Mutating a minibinder against an acyl-ACP thioesterase-like domain

The target was an acyl-ACP thioesterase-like C-terminal domain-containing protein from Sulfurimonas sp.

Target sequence: MDVNEKIDPITKGIYHKEFHVNRFDIDTYQHVNNIRYLQWMTESIPDDIADHYFMQSLNGRFINEAQQNDVMISCTNPLDEPGHFEHSIRSGNEGHFCAAARTIWKKKV

Starting binder: GTKFDAELDEDGILHIIGVDDDGNETRLAAKFKKVDDDLVFSMIFRPKIPSSELIFSLRDEAMIYYENNLLHVLFQ

Folding the sequences together gives this model.
Amino acid sequence: MDVNEKIDPITKGIYHKEFHVNRFDIDTYQHVNNIRYLQWMTESIPDDIADHYFMQSLNGRFINEAQQNDVMISCTNPLDEPGHFEHSIRSGNEGHFCAAARTIWKKKV
Amino acid sequence: GTKFDAELDEDGILHIIGVDDDGNETRLAAKFKKVDDDLVFSMIFRPKIPSSELIFSLRDEAMIYYENNLLHVLFQ
């Protein structure tokens, strides 16, 4: 498991979705649960991949924390290797990146 | 629902184990490291259950966040 590489966030995605940061996403100490970023990335994967593949690995970084009532813009692009994707999550309100990642998906057997 | 448990091993890898009501087990192995101001992570899924389903179940049962140079992992 390599935790020394900082993955660069993509600025544009062929696939993208928007997610509102609501009170349920924020803990009692005003922190967004980082699992929400993983969920938002997963939901930007095309349906035919999500229906027939499973995520084998996820490598990335959490950069800046999302704020309540922000809109998260989840962008996803396929990479050259089949089942490999790159992702970013950015603030719609402020424009900064909150997370960046690469995922590897394998076909379900 | 799915019951979650976690274990940190001697190599600094966090193992999250989910067991559903039917006894099916799924595992997530994760490593985290602070690099400058960012929290870098690597995760490997060992699915008997689709990874999106594990993430969906985990989001309601656990919190992961970084504060004061510490990684916080909380289960409910």

All structures and binding effects here were computed rather than measured, and may be mistaken.

1. The predicted affinity conferred by V35→G roughly equalled that of the parent, the best design so far, which was retained. Binder V35, on strand 3, had rested against target K6, and glycine gave up that contact. The salt bridge to K6 passed from binder D36 to D37, which may have compensated.

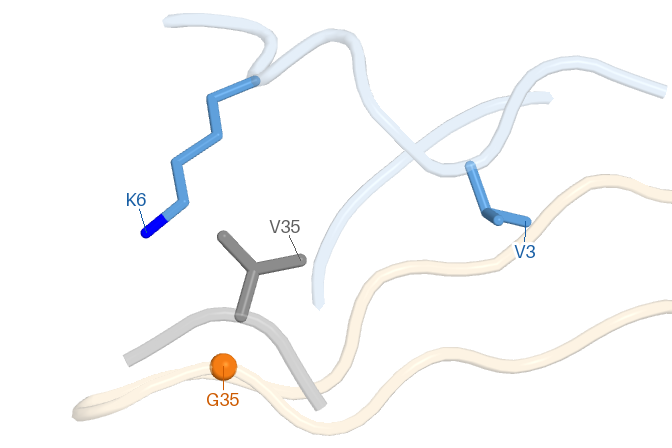
V35→G near target V3 and K6, with the old side chain gray, the new one orange and target residues blue. Throughout, dashed lines are the polar contacts of just the one model drawn; a bond that most other predictions lack is treated as absent in the text.

2. In this binder, D38→H with L39→D sharply reduced predicted binding, and both were discarded. On strand 4, D38 had formed salt bridges with target K6 and R61, while L39 lay against target F62 and hydrogen-bonded to its backbone. The candidate could not be placed reliably, perhaps because it removed a complementary charge and put another beside an aromatic ring.

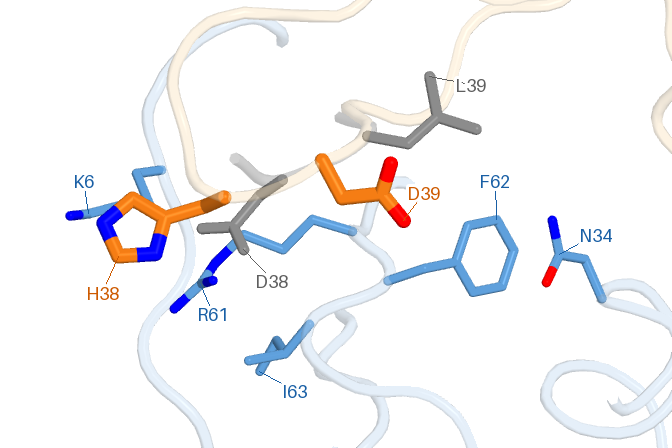
D38→H and L39→D with target K6, R61, F62 and I63.

3. The candidate carrying I13→K and I44→L showed diminished binding in the prediction and was dropped. These positions, on strands 2 and 4, touched target M1 both before and after, so the contacts did not explain the loss.

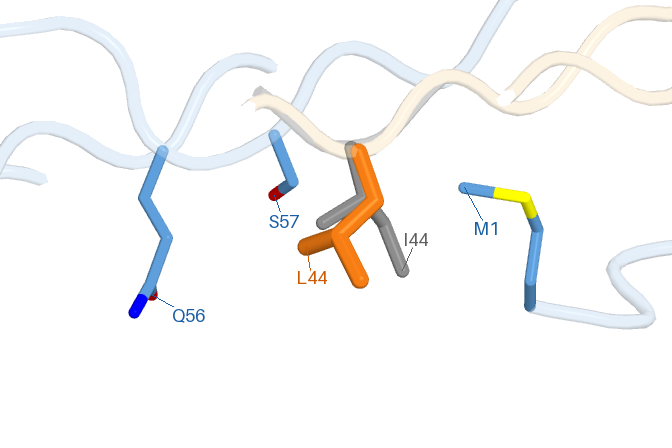
I44→L with target M1, Q56 and S57.

4. With F41→I, predicted affinity worsened, and the parent stood. The strand 4 phenylalanine had spanned target L38 and the stretch from L58 to F62. Isoleucine kept the backbone hydrogen bond to target G60 but reached only G60 and F62. The smaller, branched side chain probably left this broad site underfilled.

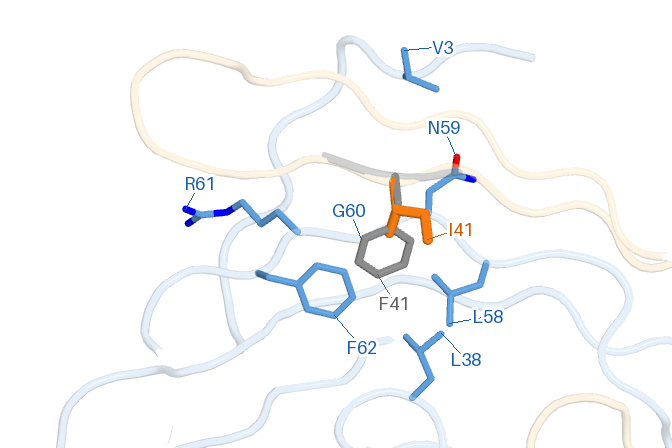
F41→I with target L38 and L58 through F62.

5. Weaker binding was computed for F45→L with L58→V, and neither was kept. On strand 4, leucine preserved the backbone hydrogen bond to target Q56 but lost the ring's packing against target M55 and Q56. On helix 1, valine lost the contact with target I35. Either reduction in nonpolar surface could have contributed.

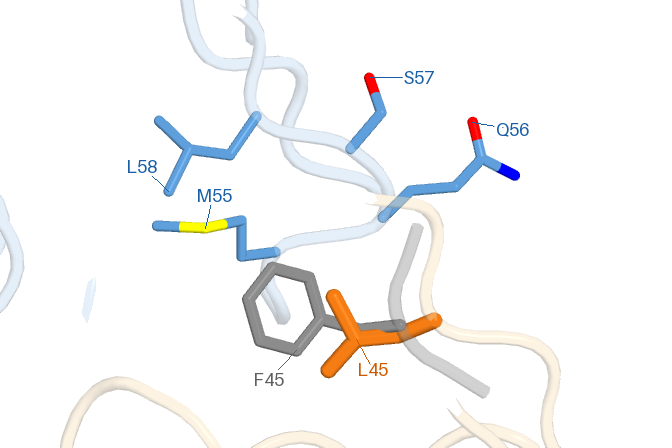
F45→L with target M55, Q56, S57 and L58.

6. The predicted affinity conferred by R59→Y exceeded that of the parent, and this candidate replaced it. The helix 1 arginine had hydrogen-bonded to target Q39 but stood close to the like charge of target R36. Tyrosine lay against target I35, L38, Q39 and T42, with hydrogen bonds to T42 and the L38 backbone. Relief of repulsion and broader packing were both plausible causes.

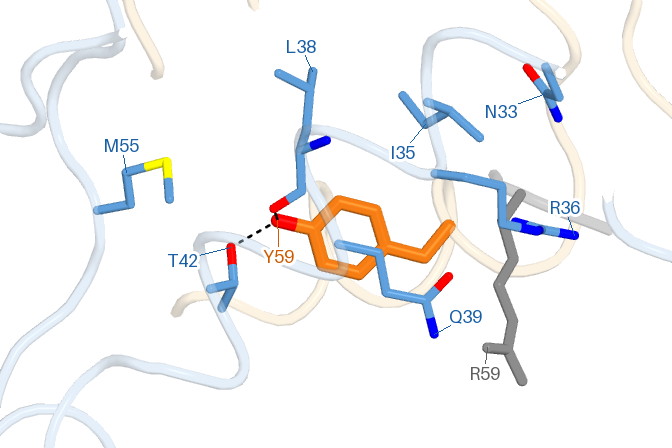
R59→Y with target I35, R36, L38, Q39 and T42.

7. In this binder, I13→L reduced predicted binding and was rejected. Both isomers touched target M1, although binder A29 lost its contact with M1 and binder E67 its hydrogen bond to target H31. The cause was unclear, but a subtle shift in how the binder sat may have mattered.

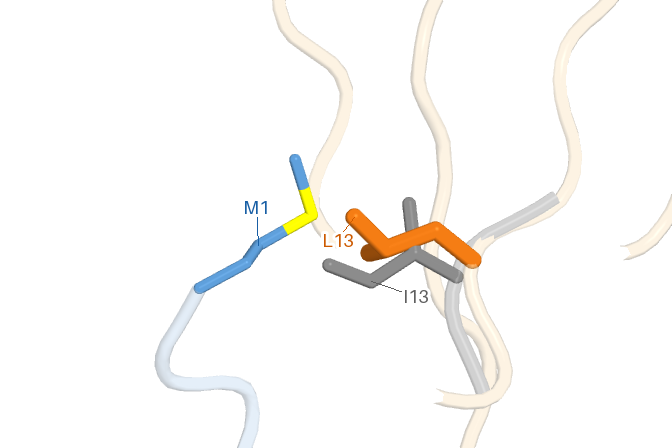
I13→L beside target M1.

8. The I44→E candidate largely preserved predicted binding, and the parent was unchanged. Glutamate lay against target M1 as isoleucine had. Its long side chain could presumably supply that contact while leaving the charge exposed to water.

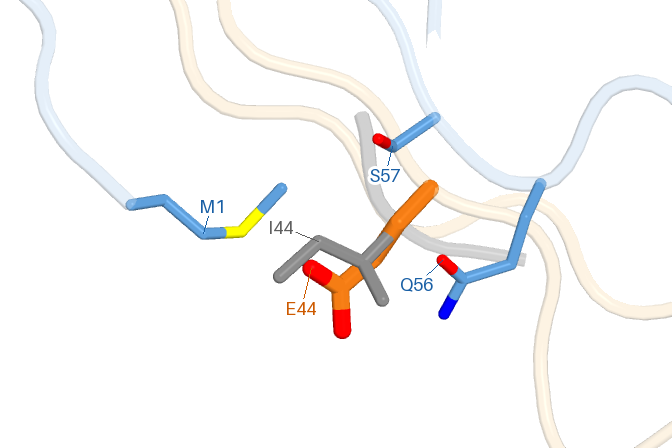
I44→E with target M1, Q56 and S57.

9. With L39→E and F41→N, predicted affinity worsened greatly, and the pair was discarded. Both original side chains had pressed against target F62, and binder F41 had also covered target L38 and L58. No dependable binding arrangement emerged. Polar groups probably suited this hydrophobic patch poorly, since burying them costs hydrogen bonds to water.

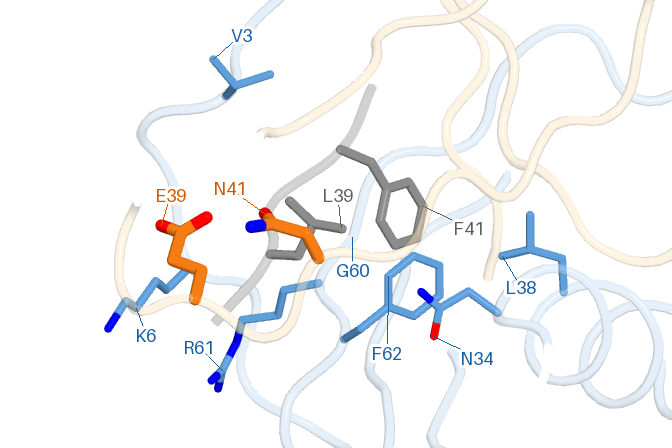
L39→E and F41→N laid onto the parent's pose, with target L38, G60, R61 and F62.

10. Weaker binding was computed for L58→V alone, and leucine stayed. It had only grazed target I35, and valine made no lasting contact, so direct packing explained little. The neighboring binder Y59 lost hydrogen bonds to target R36 and T42, suggesting an indirect effect on the seating of helix 1.

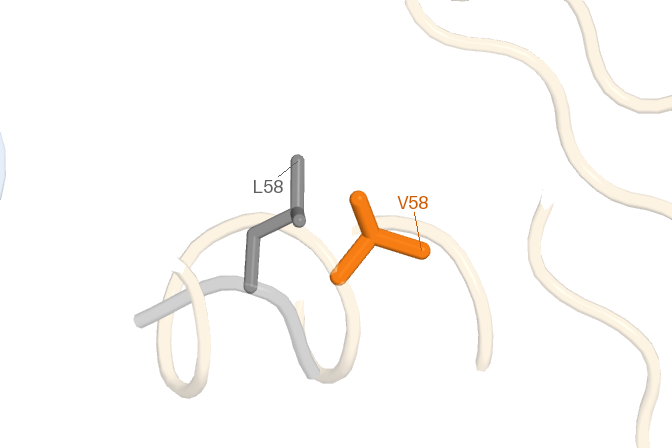
L58→V, with the parent laid onto the new pose and no target residue close enough to draw.

11. The predicted affinity conferred by K33→F with V35→D trailed far behind that of the parent, which was retained. On strand 3, K33 had contacted target V3 and hydrogen-bonded to target N4. Phenylalanine could not form that bond and scarcely reached V3, while aspartate only brushed target K6. Binder I13, A29 and K31 also lost target M1, suggesting a loosened hold on the target's N-terminal segment.

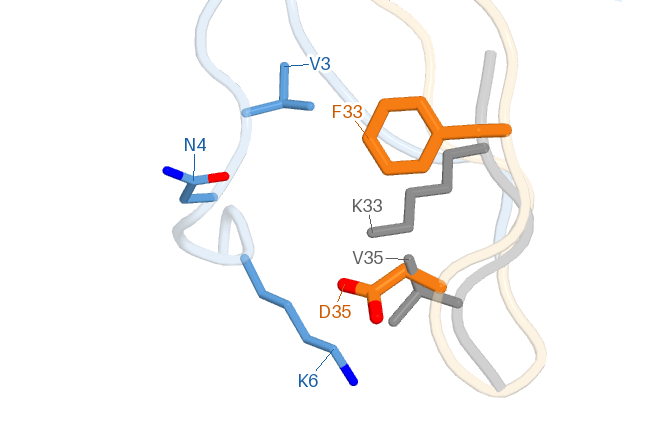
K33→F and V35→D with target V3, N4 and K6.

12. In this binder, S42→K with S52→N boosted predicted binding, and both entered the parent. On strand 4, lysine kept the contact with target M1 and exchanged serine's hydrogen bond to target N59 for packing. On helix 1, where serine had hardly reached the target, asparagine met target F54 and hydrogen-bonded to the backbone of target Y53 and M55. Those bonds offered a plausible explanation, though neither mutation was tested alone.

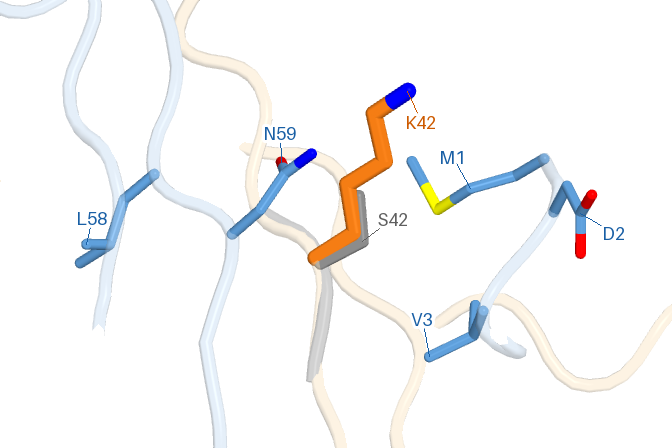
S42→K with target M1, V3 and N59.

13. The Y59→W candidate had essentially the same predicted binding, and tyrosine was retained. Tryptophan still covered target I35, L38 and Q39 and hydrogen-bonded to T42. It reached target L58 but lost the bond to the L38 backbone, so the changes may have cancelled.

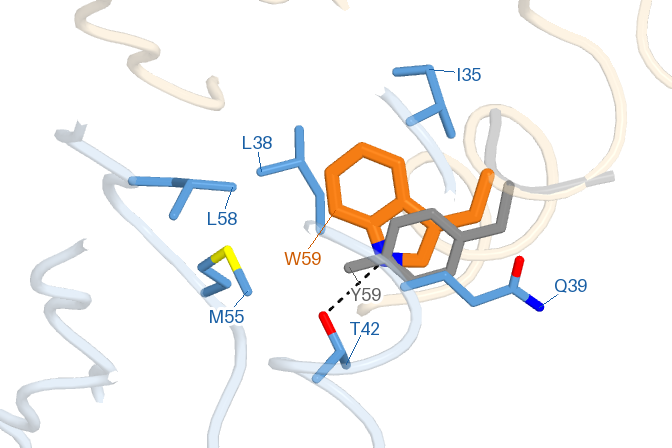
Y59→W with target I35, L38, Q39, T42 and L58.

14. With F56→Q, predicted affinity improved, and the candidate became the parent. The helix 1 phenylalanine had only skimmed target T42, whereas glutamine lay against target L38 and Q39. Binder I55 also gained contacts with target F54 and M55. A flexible, polar side chain may have let the helix settle better on this partly polar surface.

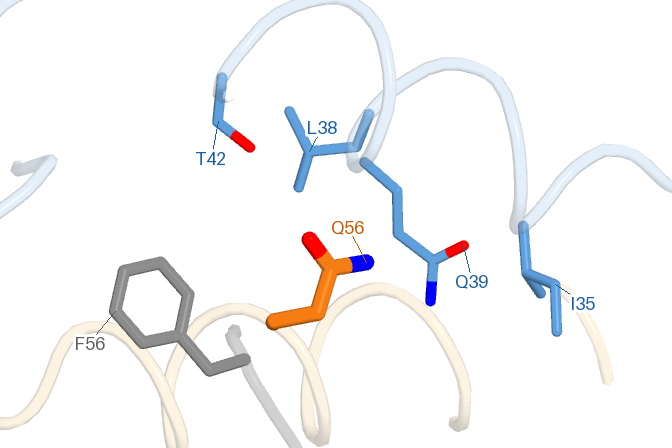
F56→Q with target I35, L38, Q39 and T42.

15. Weaker binding was computed for V40→A with F45→L, and both were dropped. Alanine reduced the strand 4 contact with target V3 to a glancing one. Leucine stayed bonded to target Q56 and touched F54 but lost M55, while binder P47 lost target F54. Smaller side chains may have loosened the strand, although their separate effects were unresolved.

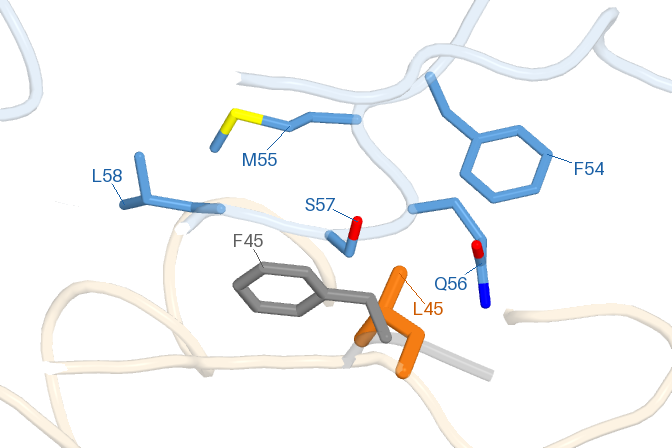
F45→L with target F54, M55, Q56 and L58.

16. The predicted affinity conferred by L58→I with Y59→M exceeded that of the parent, and both were carried forward. Binder position 58 made no lasting target contact with either residue. Tyrosine had by then lain against target I35, L38 and L58 and bonded to the N34 backbone; methionine instead met target L38 and M55. Binder Q56 and D60 gained hydrogen bonds to target T42 and Q39, respectively. The pair may thus have improved the fit of the whole helix.

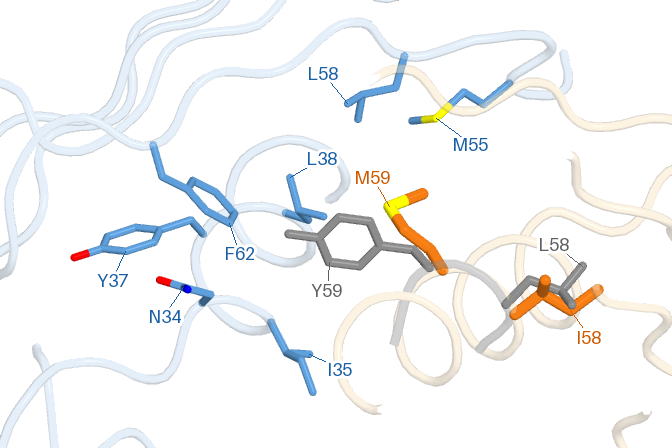
L58→I and Y59→M with target I35, L38, M55 and L58.

17. In this binder, E67→D did not appreciably alter predicted binding and was not adopted. Both acidic side chains, on helix 1, only brushed target N33 and N34, so shortening this one probably sacrificed little.

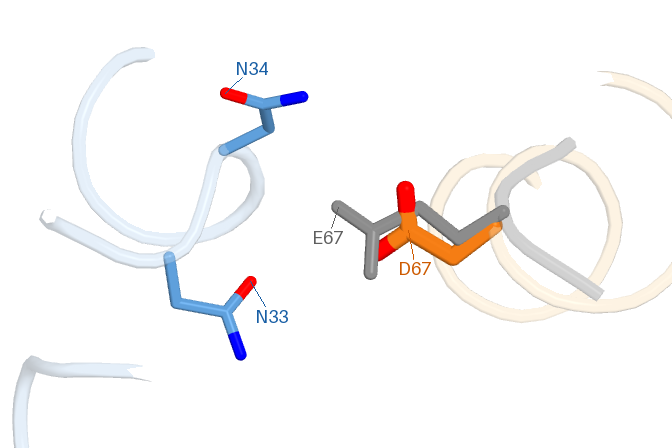
E67→D with target N33 and N34.

18. The I64→L candidate maintained predicted binding, and the parent again stood. Isoleucine on helix 1 had rested against target I35, which leucine touched only lightly. This contact apparently tolerated a change in shape.

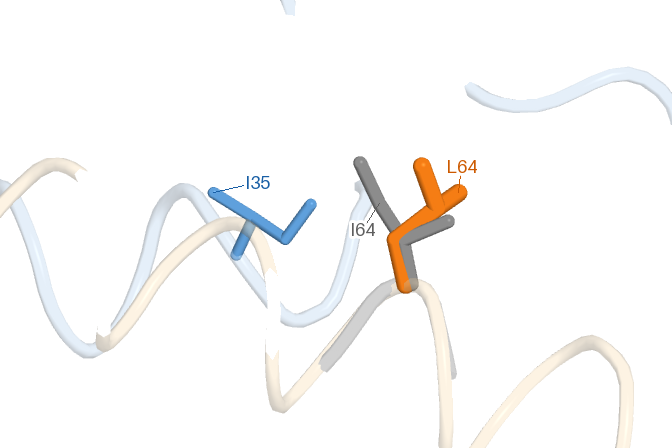
I64→L beside target I35.

19. With K31→F and F41→K, predicted affinity fell steeply, and the pair was rejected. On strand 3, K31 had lain against target M1 and V3, while F41 had filled the site bounded by target L38, L58 and F62. The candidate had no reliable placement. A charge in that nonpolar site was a likely cause, though K31→F may have contributed.

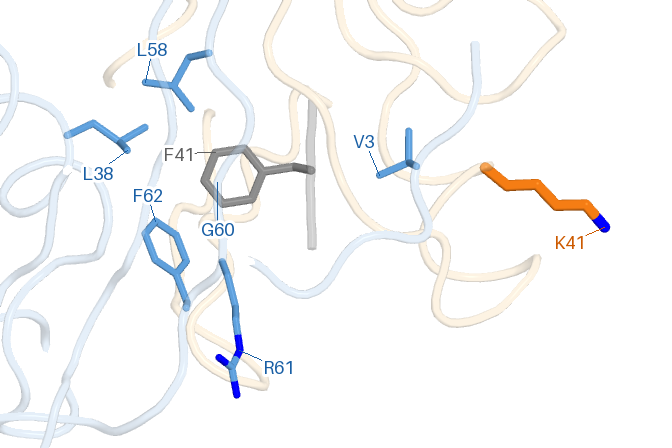
F41→K laid onto the parent's pose, with target L38, L58, G60, R61 and F62.

The best design was candidate 16, which combined S42→K, S52→N, F56→Q, L58→I and R59→M, the last by way of tyrosine. It was predicted to bind far better than the starting design, with a confidently modelled interface.

Final binder: GTKFDAELDEDGILHIIGVDDDGNETRLAAKFKKVDDDLVFKMIFRPKIPSNELIQSIMDEAMIYYENNLLHVLFQ

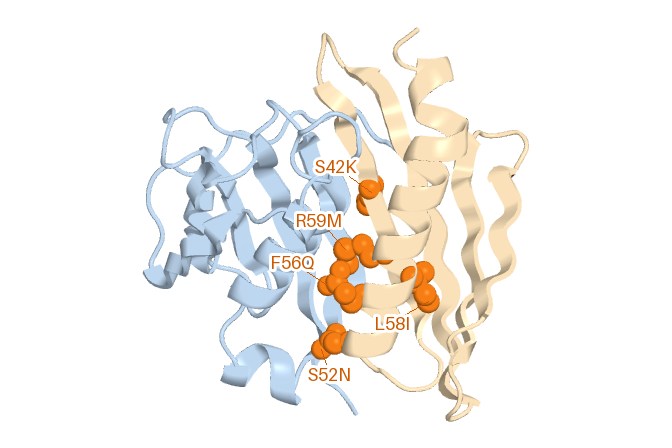
The final complex, with the target pale blue, the binder pale orange and the side chains that differ from the start as orange spheres.

The predictions favored a binder whose strand 4 paired, through the backbones of residues 39, 41, 43 and 45, with target F62, G60, L58 and Q56. They favored phenylalanine at binder position 41 most clearly. Hydrophobic L39, V40 and F45 and an acidic D38 facing target R61 also appeared worth keeping, though these were changed only in pairs. Binder I13, K31 and K33 held the target's N-terminal segment, while position 44 accepted a charge.

On helix 1, the predictions favored an uncharged residue at 59 able to pack against target L38, glutamine at 56 near target Q39 and T42, and, less certainly, asparagine at 52 to bond with the target backbone. They disfavored arginine at 59 near target R36, valine at 58, leucine at 13, and polar or charged replacements at 39 and 41, beside target F62.